Engineer: The target is a bacterial ABM domain-containing protein, and the site is a largely helical patch of its surface. The binder is a nanobody, numbered sequentially along the chain rather than by an antibody scheme.

The target sequence: MSEYFAIVSFELNDKNLLNDWKVFSKEIDEDISQADGFISRDSGIDENGKVYCLVKWQSEAHQQNFRKQLEANENWPKTMERFGTIANMSTMTPNNLEVL

The starting nanobody: QVQLVETGGGLVQPGGSLRLSCTASGFTVEDYAMNWVRQAPGKGLEWLSGIIRVLGLSYYADSVKGRFTISRDNAKNTLYLQMNSLQPDDTAVYFCAKLERGGPGAFDPRNFDIWGQGTQVTVSS

Predicted structure:
Amino acid sequence: MSEYFAIVSFELNDKNLLNDWKVFSKEIDEDISQADGFISRDSGIDENGKVYCLVKWQSEAHQQNFRKQLEANENWPKTMERFGTIANMSTMTPNNLEVL
Amino acid sequence: QVQLVETGGGLVQPGGSLRLSCTASGFTVEDYAMNWVRQAPGKGLEWLSGIIRVLGLSYYADSVKGRFTISRDNAKNTLYLQMNSLQPDDTAVYFCAKLERGGPGAFDPRNFDIWGQGTQVTVSS
Repeated sequence: MSEYFAIVSFELNDKNLLNDWKVFSKEIDEDISQADGFISRDSGIDENGKVYCLVKWQSEAHQQNFRKQLEANENWPKTMERFGTIANMSTMTPNNLEVL
Repeated sequence: QVQLVETGGGLVQPGGSLRLSCTASGFTVEDYAMNWVRQAPGKGLEWLSGIIRVLGLSYYADSVKGRFTISRDNAKNTLYLQMNSLQPDDTAVYFCAKLERGGPGAFDPRNFDIWGQGTQVTVSS
């Protein structure tokens, strides 16, 4: 069973929202740490101000199950609304990798 | 004044159902991971279920998965546990508890900082 990286990148709505992202991102860390098959999560920012989130899972199936649970959850619209106050959602780009 | 108050316990026959409520004062349940824990006579604490704060996902111990459902009503600041198909082994005092913010492991009662007084559930013929 191959481990799996789920990577998402996005631009902030405003450069001044970096601290707001750091707060929100830490809350996600605390929540996602409870998910079945979760290994690690890191968030970084590149020289152009683009934010990356890298989540490692025990398998692609674990990541897919987490995503399905998350998107089916009644809180999902509220979570995405809060995320959208920080992140430019039109720039959100996923990139999912099987670990070699 | 920070408080959790459980209600809804009682005596039920095997196969029956109960719905427990846990109302919070002094804090907002939506802002924390919230949990149900039980203690059967002469036994230690058993974590049953939790709902995490931001993502809102629900988790269950294998012993109750499929029979128990955790939920919250943020407008009423209340956590619920719907318990179906109850058996004598489910007899216990049931507590709701709040995870300390920033703490690891919503599934570890050692990290829960605010507890209710508990409500007795008895499953007997």

Analyst: All the structures and binding effects here are computed, and none is measured in a laboratory. The starting nanobody has no reliably predicted position on the target.

Engineer: Does E30A/L55N/Y59R, in the binder's CDR1 and CDR2, strengthen or weaken the complex?

Analyst: Weakens it, by prediction. The binder loses an acid, a hydrophobic side chain and an aromatic ring, and gains a positive charge. Neither design docks convincingly, so contacts can't explain the loss, and the starting design stays.

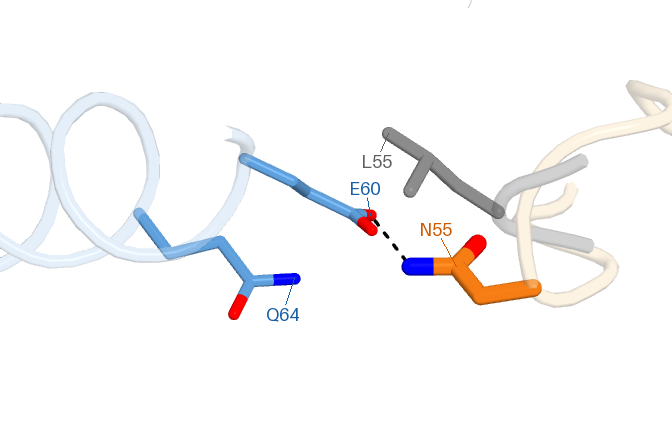
Binder substitution L55N near target Glu60 and Gln64, with the old binder laid onto the new pose, the old side chain gray, the new one orange and target residues blue. Here and below, any dashes link polar atoms that lie close in one sampled model; some don't hold up in repeat predictions, and the text doesn't count them.

Engineer: Can V54L, in CDR2, be regarded as beneficial for engaging the target?

Analyst: No, it is predicted to be detrimental. Leucine keeps the position hydrophobic and adds a carbon, but the pose is too uncertain to show why that hurts.

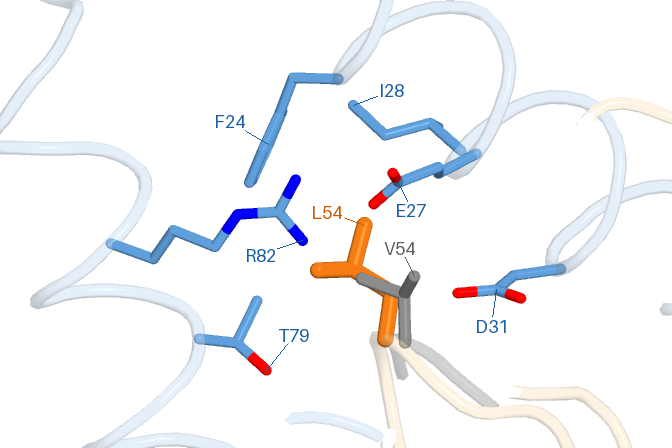
Binder substitution V54L with target Phe24, Glu27, Ile28 and Asp31.

Engineer: Would the nanobody bind better or worse after R53H?

Analyst: Worse, the prediction suggests. This CDR2 position trades a long, positive side chain for a shorter, mostly neutral ring. There is no dependable interface against which to read that change.

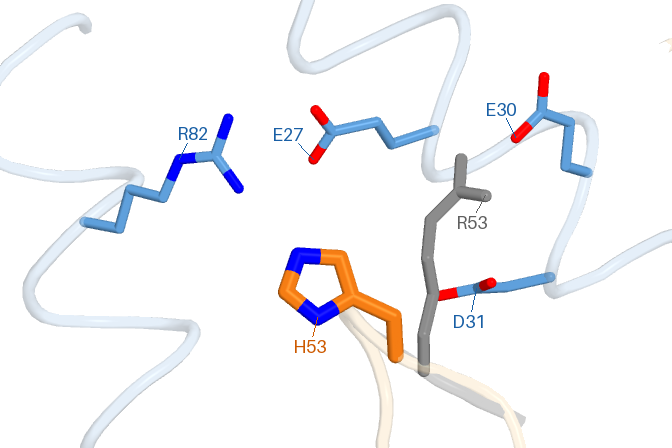
Binder substitution R53H with target Glu27, Glu30, Asp31 and Arg82.

Engineer: I'm deciding whether to order the R53K variant. Does it bind better or worse than the best design so far?

Analyst: Worse; predicted binding drops. Lysine keeps the charge but lacks arginine's flat guanidinium group, so charge alone may not be enough here. The binding geometry remains unresolved.

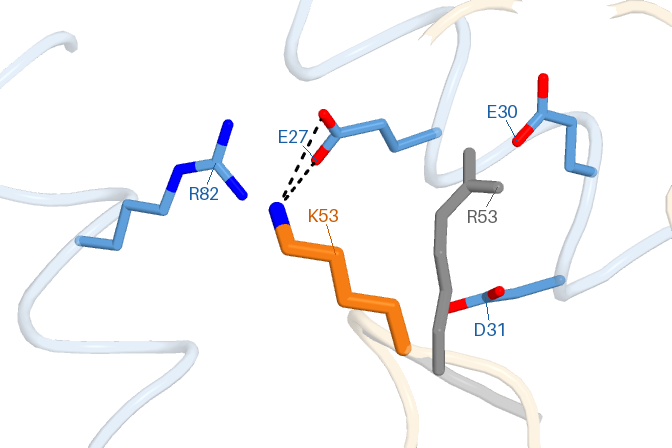
Binder substitution R53K with target Glu27, Glu30, Asp31 and Arg82.

Engineer: Can you tell me if G102D makes this a weaker binder?

Analyst: Yes, a weaker binder as modelled. Aspartate adds charge and restricts the backbone at a CDR3 glycine, though without a trustworthy pose I can't say whether either is responsible.

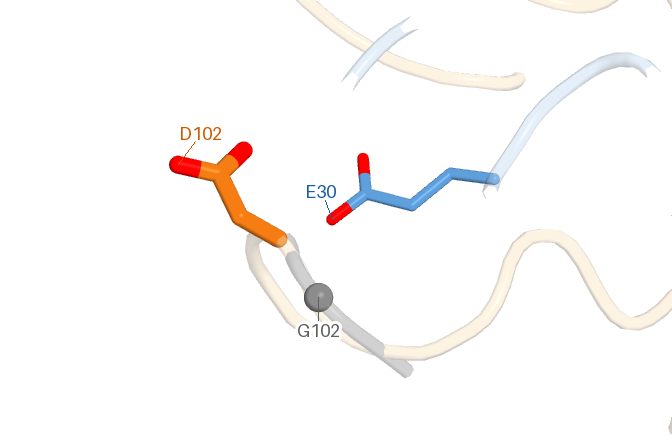
Binder substitution G102D with target Glu30.

Engineer: What's the effect of G56S on binding?

Analyst: Negative, by prediction. Serine adds a small hydroxyl-bearing side chain to CDR2, and there are no reliable contacts to account for the result.

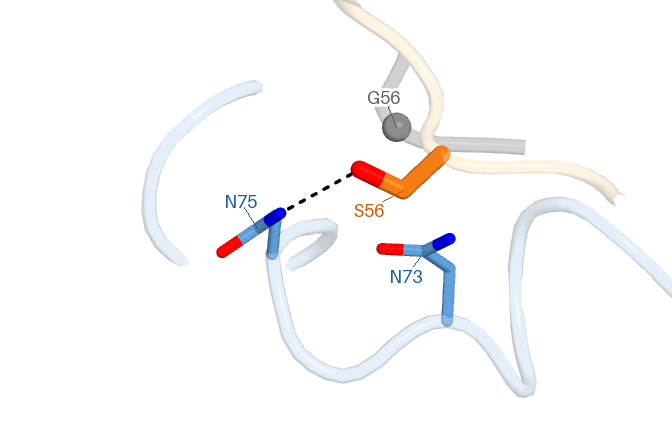
Binder substitution G56S with target Asn73 and Asn75.

Engineer: Does V54R/L55Y/G56S strengthen or weaken the complex?

Analyst: It weakens the modelled complex. Two aliphatic CDR2 residues become larger and more polar, alongside the serine that is unfavorable alone. The nanobody's placement stays uncertain, and the three effects can't be separated.

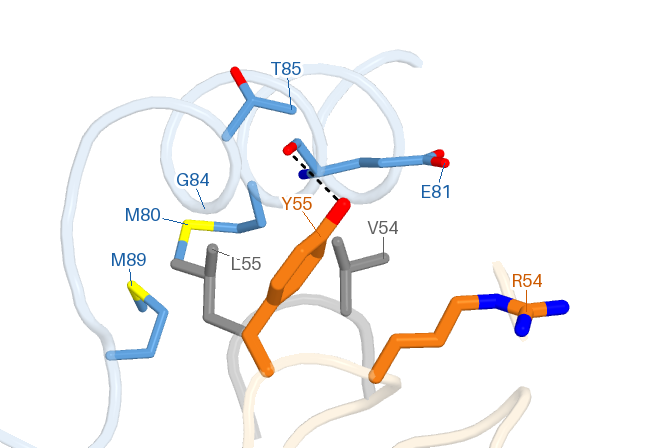
Binder substitutions L55Y and V54R near target Met80, Glu81, Thr85 and Met89, with the old binder laid onto the new pose.

Engineer: Can L55V be regarded as beneficial?

Analyst: No, it is computed to be detrimental. Valine is still hydrophobic but shorter, which hints that reach matters at this CDR2 position. No settled pose backs that up.

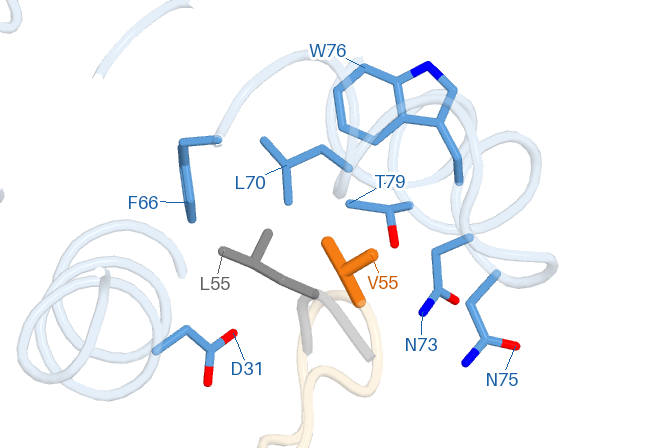
Binder substitution L55V with target Asp31, Phe66, Leu70 and Thr79.

Engineer: Would binding be better or worse after I52V/G56L/Y59F?

Analyst: Worse, as predicted against the starting design, which is still the best design so far. In CDR2, position 52 shrinks, 56 gains bulk and 59 loses its hydroxyl. Again the docking is too uncertain to supply a reason.

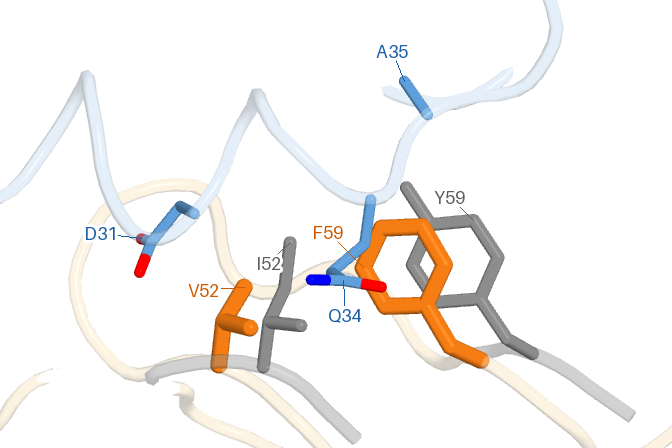
Binder substitutions Y59F and I52V with target Asp31, Gln34 and Ala35.

Engineer: If I order the I52N variant, should I expect better or worse binding?

Analyst: Better; predicted binding improves, and the nanobody now takes a well-defined position. Binder Asn52, in CDR2, rests against target Asp31 and hydrogen-bonds to its backbone. Isoleucine's side chain can't make that bond, so the small polar amide plausibly helps locate the loop on the helix. I52N is carried forward.

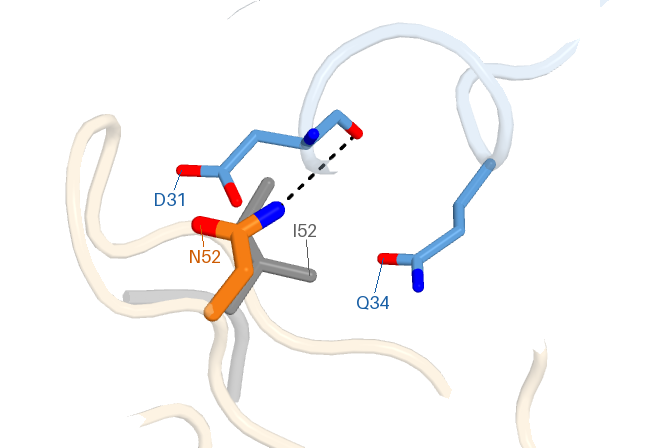
Binder substitution I52N with target Asp31 and Gln34.

Engineer: Does N52Y make that design a weaker binder?

Analyst: Yes, far weaker by prediction. The asparagine's hydrogen bond and packing with target Asp31 go, and the nanobody no longer has a reliable placement. Tyrosine can hydrogen-bond too, but its ring probably takes too much room this close to the helix. Binder Asn52 stays.

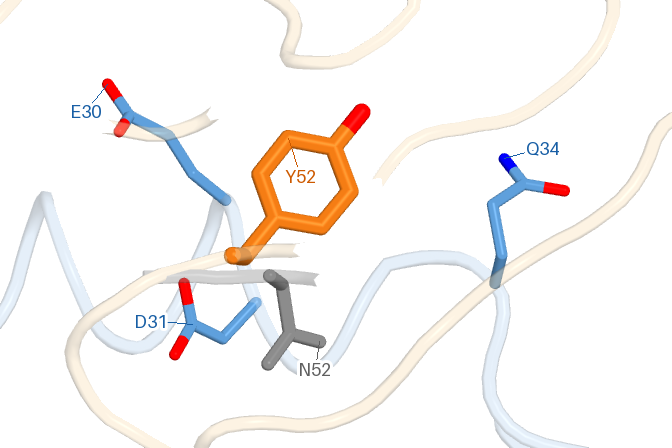
Binder substitution N52Y with target Glu30, Asp31 and Gln34.

Engineer: What's the effect of L55F?

Analyst: Positive, as computed. Binder Leu55 touches target Asp31 and Leu70. Phenylalanine keeps both contacts, along with the hydrogen bond from its backbone to Asp31, and also reaches target Ile28, Phe66 and Thr79. The larger ring seems to fill a mostly hydrophobic hollow between helices, which fits the earlier loss with the shorter valine.

Nearby, binder Asn52 switches its hydrogen bond to target Gln34, the backbone of binder Arg53 bonds to target Asp31, and binder Leu57 meets target Asn73. L55F joins I52N in the best design so far.

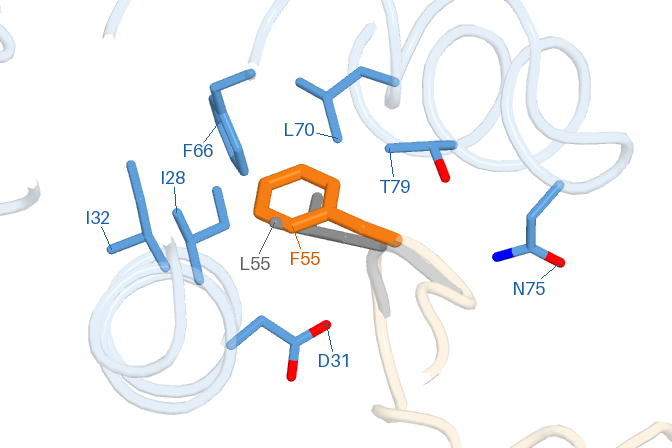
Binder substitution L55F with target Ile28, Asp31, Phe66, Leu70 and Thr79.

Engineer: Does R53N/V54D/G56V strengthen or weaken the complex?

Analyst: Weakens it greatly, the prediction says. Beforehand, binder Arg53 forms a salt bridge with target Glu27, binder Val54 lies against target Phe24, Glu27 and Asp31, and the backbone of binder Gly56 bonds to target Asn73. Afterwards no credible pose remains. Removing a positive charge and adding a negative one beside two target acids probably causes repulsion, although no single substitution can be blamed. None is kept.

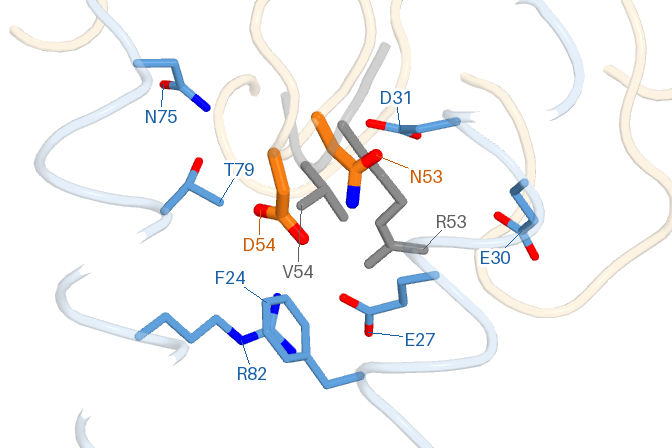
Binder substitutions V54D and R53N near target Phe24, Glu27, Glu30 and Asp31, with the variant laid onto the earlier design's pose.

Engineer: Can E30T/G56D/R101N be regarded as beneficial?

Analyst: Yes, it is predicted to be beneficial. Binder Asp56 keeps glycine's backbone hydrogen bond to target Asn73 and adds contact with target Asn75, a suitably polar neighbor. In CDR1, binder Glu30 gives up a salt bridge with target Lys78, and the threonine replacing it finds no lasting partner. CDR3 position 101 has no consistent target contact before or after.

Also lost are the hydrogen bonds from binder Asn52 and Arg72 to target Gln34 and Asn75, respectively, and binder Leu57's contact with target Asn73. The contacts therefore don't readily explain the gain, and no one substitution earns the credit. All three are carried forward.

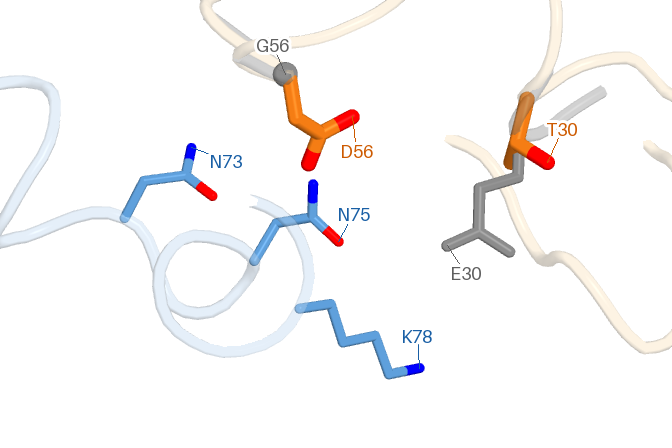
Binder substitutions G56D and E30T with target Asn73, Asn75 and Lys78.

Engineer: Would the nanobody bind better or worse after N52M/G105V/F107Y?

Analyst: Far worse, as modelled. Binder Met52 still touches target Asp31 and adds Gln34, but CDR3 lets go of that glutamine. Binder Gly105 bonds to it through the backbone, whereas valine only grazes target Ser33. Binder Phe107 leans on it, whereas tyrosine holds no stable contact. Losing CDR3's grip may be the cost, though the three substitutions are confounded. The best design so far is unchanged.

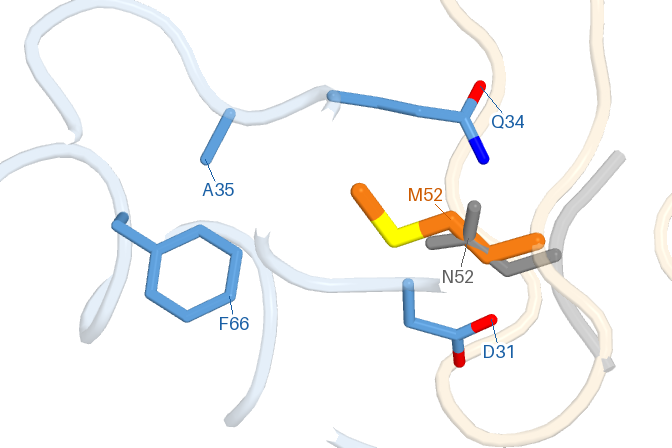
Binder substitution N52M with target Asp31, Gln34, Ala35 and Phe66.

Engineer: I'm weighing an order for R53K/Y59H/L99N. Does it bind better or worse than the best design so far?

Analyst: Much worse; predicted binding drops sharply, so it is set aside. Binder Arg53 by now forms salt bridges with both target Glu27 and Glu30, and its backbone bonds to target Asp31. Lysine retains only the Glu27 interactions. In CDR3, binder Leu99 lies against target Glu30, a contact asparagine loses, while binder His59 touches target Gln34 as tyrosine does.

Arginine's broad charged group may be better at spanning two acids. That agrees with the earlier losses from R53K and R53H alone, though it needn't explain this whole drop.

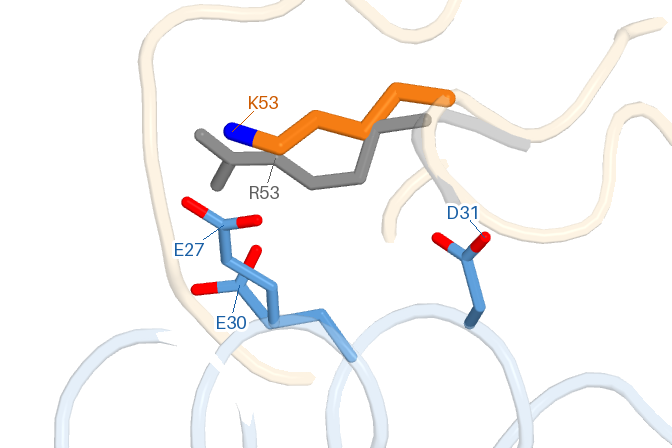
Binder substitution R53K with target Glu27, Glu30 and Asp31.

Engineer: I wonder whether V54L, on the current design, makes a weaker binder.

Analyst: Yes, it is expected to be weaker, as on the starting design. Both side chains touch target Phe24 and Glu27. Leucine trades packing against target Asp31 for Ile28 and Thr79, and adds a backbone hydrogen bond to target Asn75. Binder Arg53 gains packing against target Glu30, but binder Phe55 loses a contact it has acquired with target Ile32. Perhaps the longer side chain nudges the neighboring ring out of its seat, outweighing the new contacts. Binder Val54 stays.

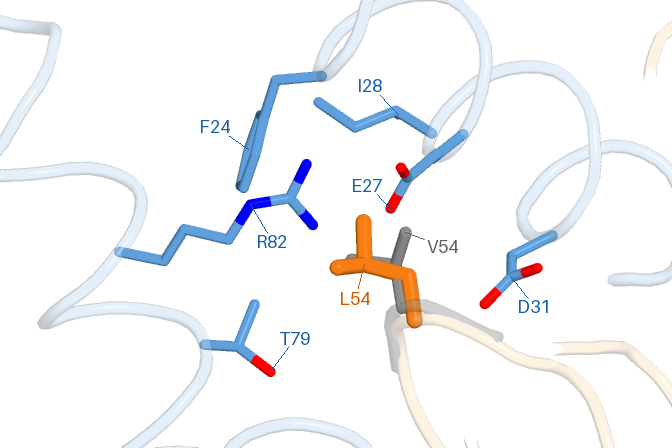
Binder substitution V54L with target Phe24, Glu27, Ile28, Asp31 and Thr79.

Engineer: What's the effect of G105D?

Analyst: Negative, by prediction. Binder Gly105's backbone hydrogen bond to target Gln34 disappears, and aspartate makes no lasting contact. Binder Asn52 gains a hydrogen bond to that glutamine and binder Ala106 settles against it, while binder Phe55 again loses target Ile32. Since the valine variant also lacks the bond from position 105, CDR3 may need glycine's small size or flexibility to form it. The glycine is kept.

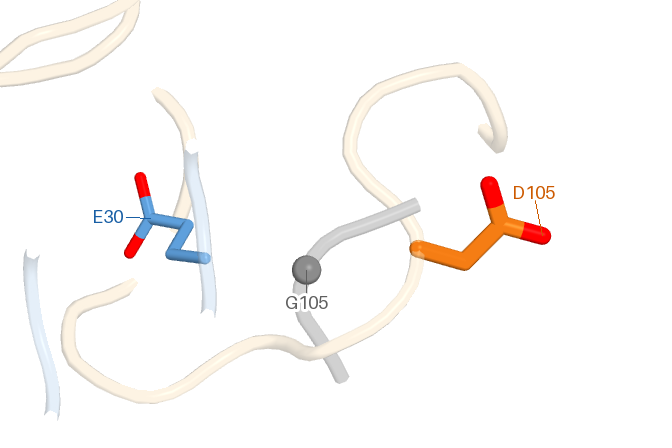
Binder substitution G105D with target Glu30.

Engineer: Which design comes out best overall?

Analyst: The one carrying E30T/I52N/L55F/G56D/R101N. It is predicted to bind far better than the start, with a confidently modelled interface.

Its sequence: QVQLVETGGGLVQPGGSLRLSCTASGFTVTDYAMNWVRQAPGKGLEWLSGINRVFDLSYYADSVKGRFTISRDNAKNTLYLQMNSLQPDDTAVYFCAKLENGGPGAFDPRNFDIWGQGTQVTVSS

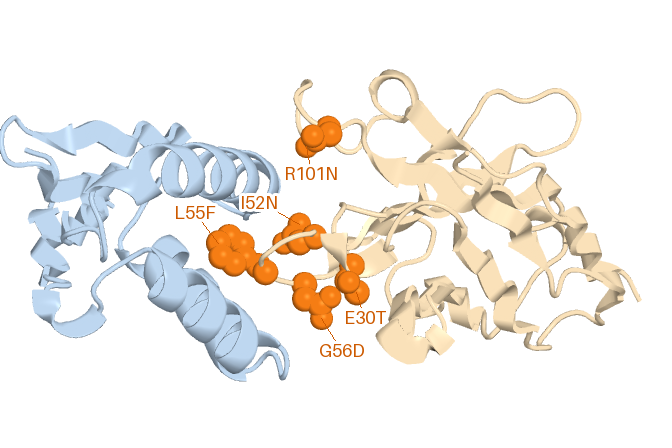
The whole final complex, with the target pale blue, the binder pale orange and side chains that differ from the start as orange spheres.

Engineer: What does this target want from a binder?

Analyst: The predictions favor an interface carried mainly by CDR2, with the backbone of binder residues 53 to 55 hydrogen-bonding to target Asp31. They favor a small polar asparagine at 52 beside that aspartate, arginine at 53 for target Glu27 and Glu30, and a compact valine at 54 against target Phe24. At 55 they favor phenylalanine, among target Ile28, Ile32, Phe66 and Leu70. Binder Leu57 extends that packing over target Phe66, Gln69 and Leu70. Binder Asp56 fits beside target Asn73 and Asn75, though its benefit is never isolated.

In support, binder Tyr59, Gly105 and Phe107 engage target Gln34, and binder Leu99 covers target Glu30. The predictions argue against bulk at binder position 52, replacing the arginine at 53, enlarging 54, shortening 55 or adding a side chain at 105. Charge at 54 also looks unfavorable, although that evidence comes only from combined substitutions.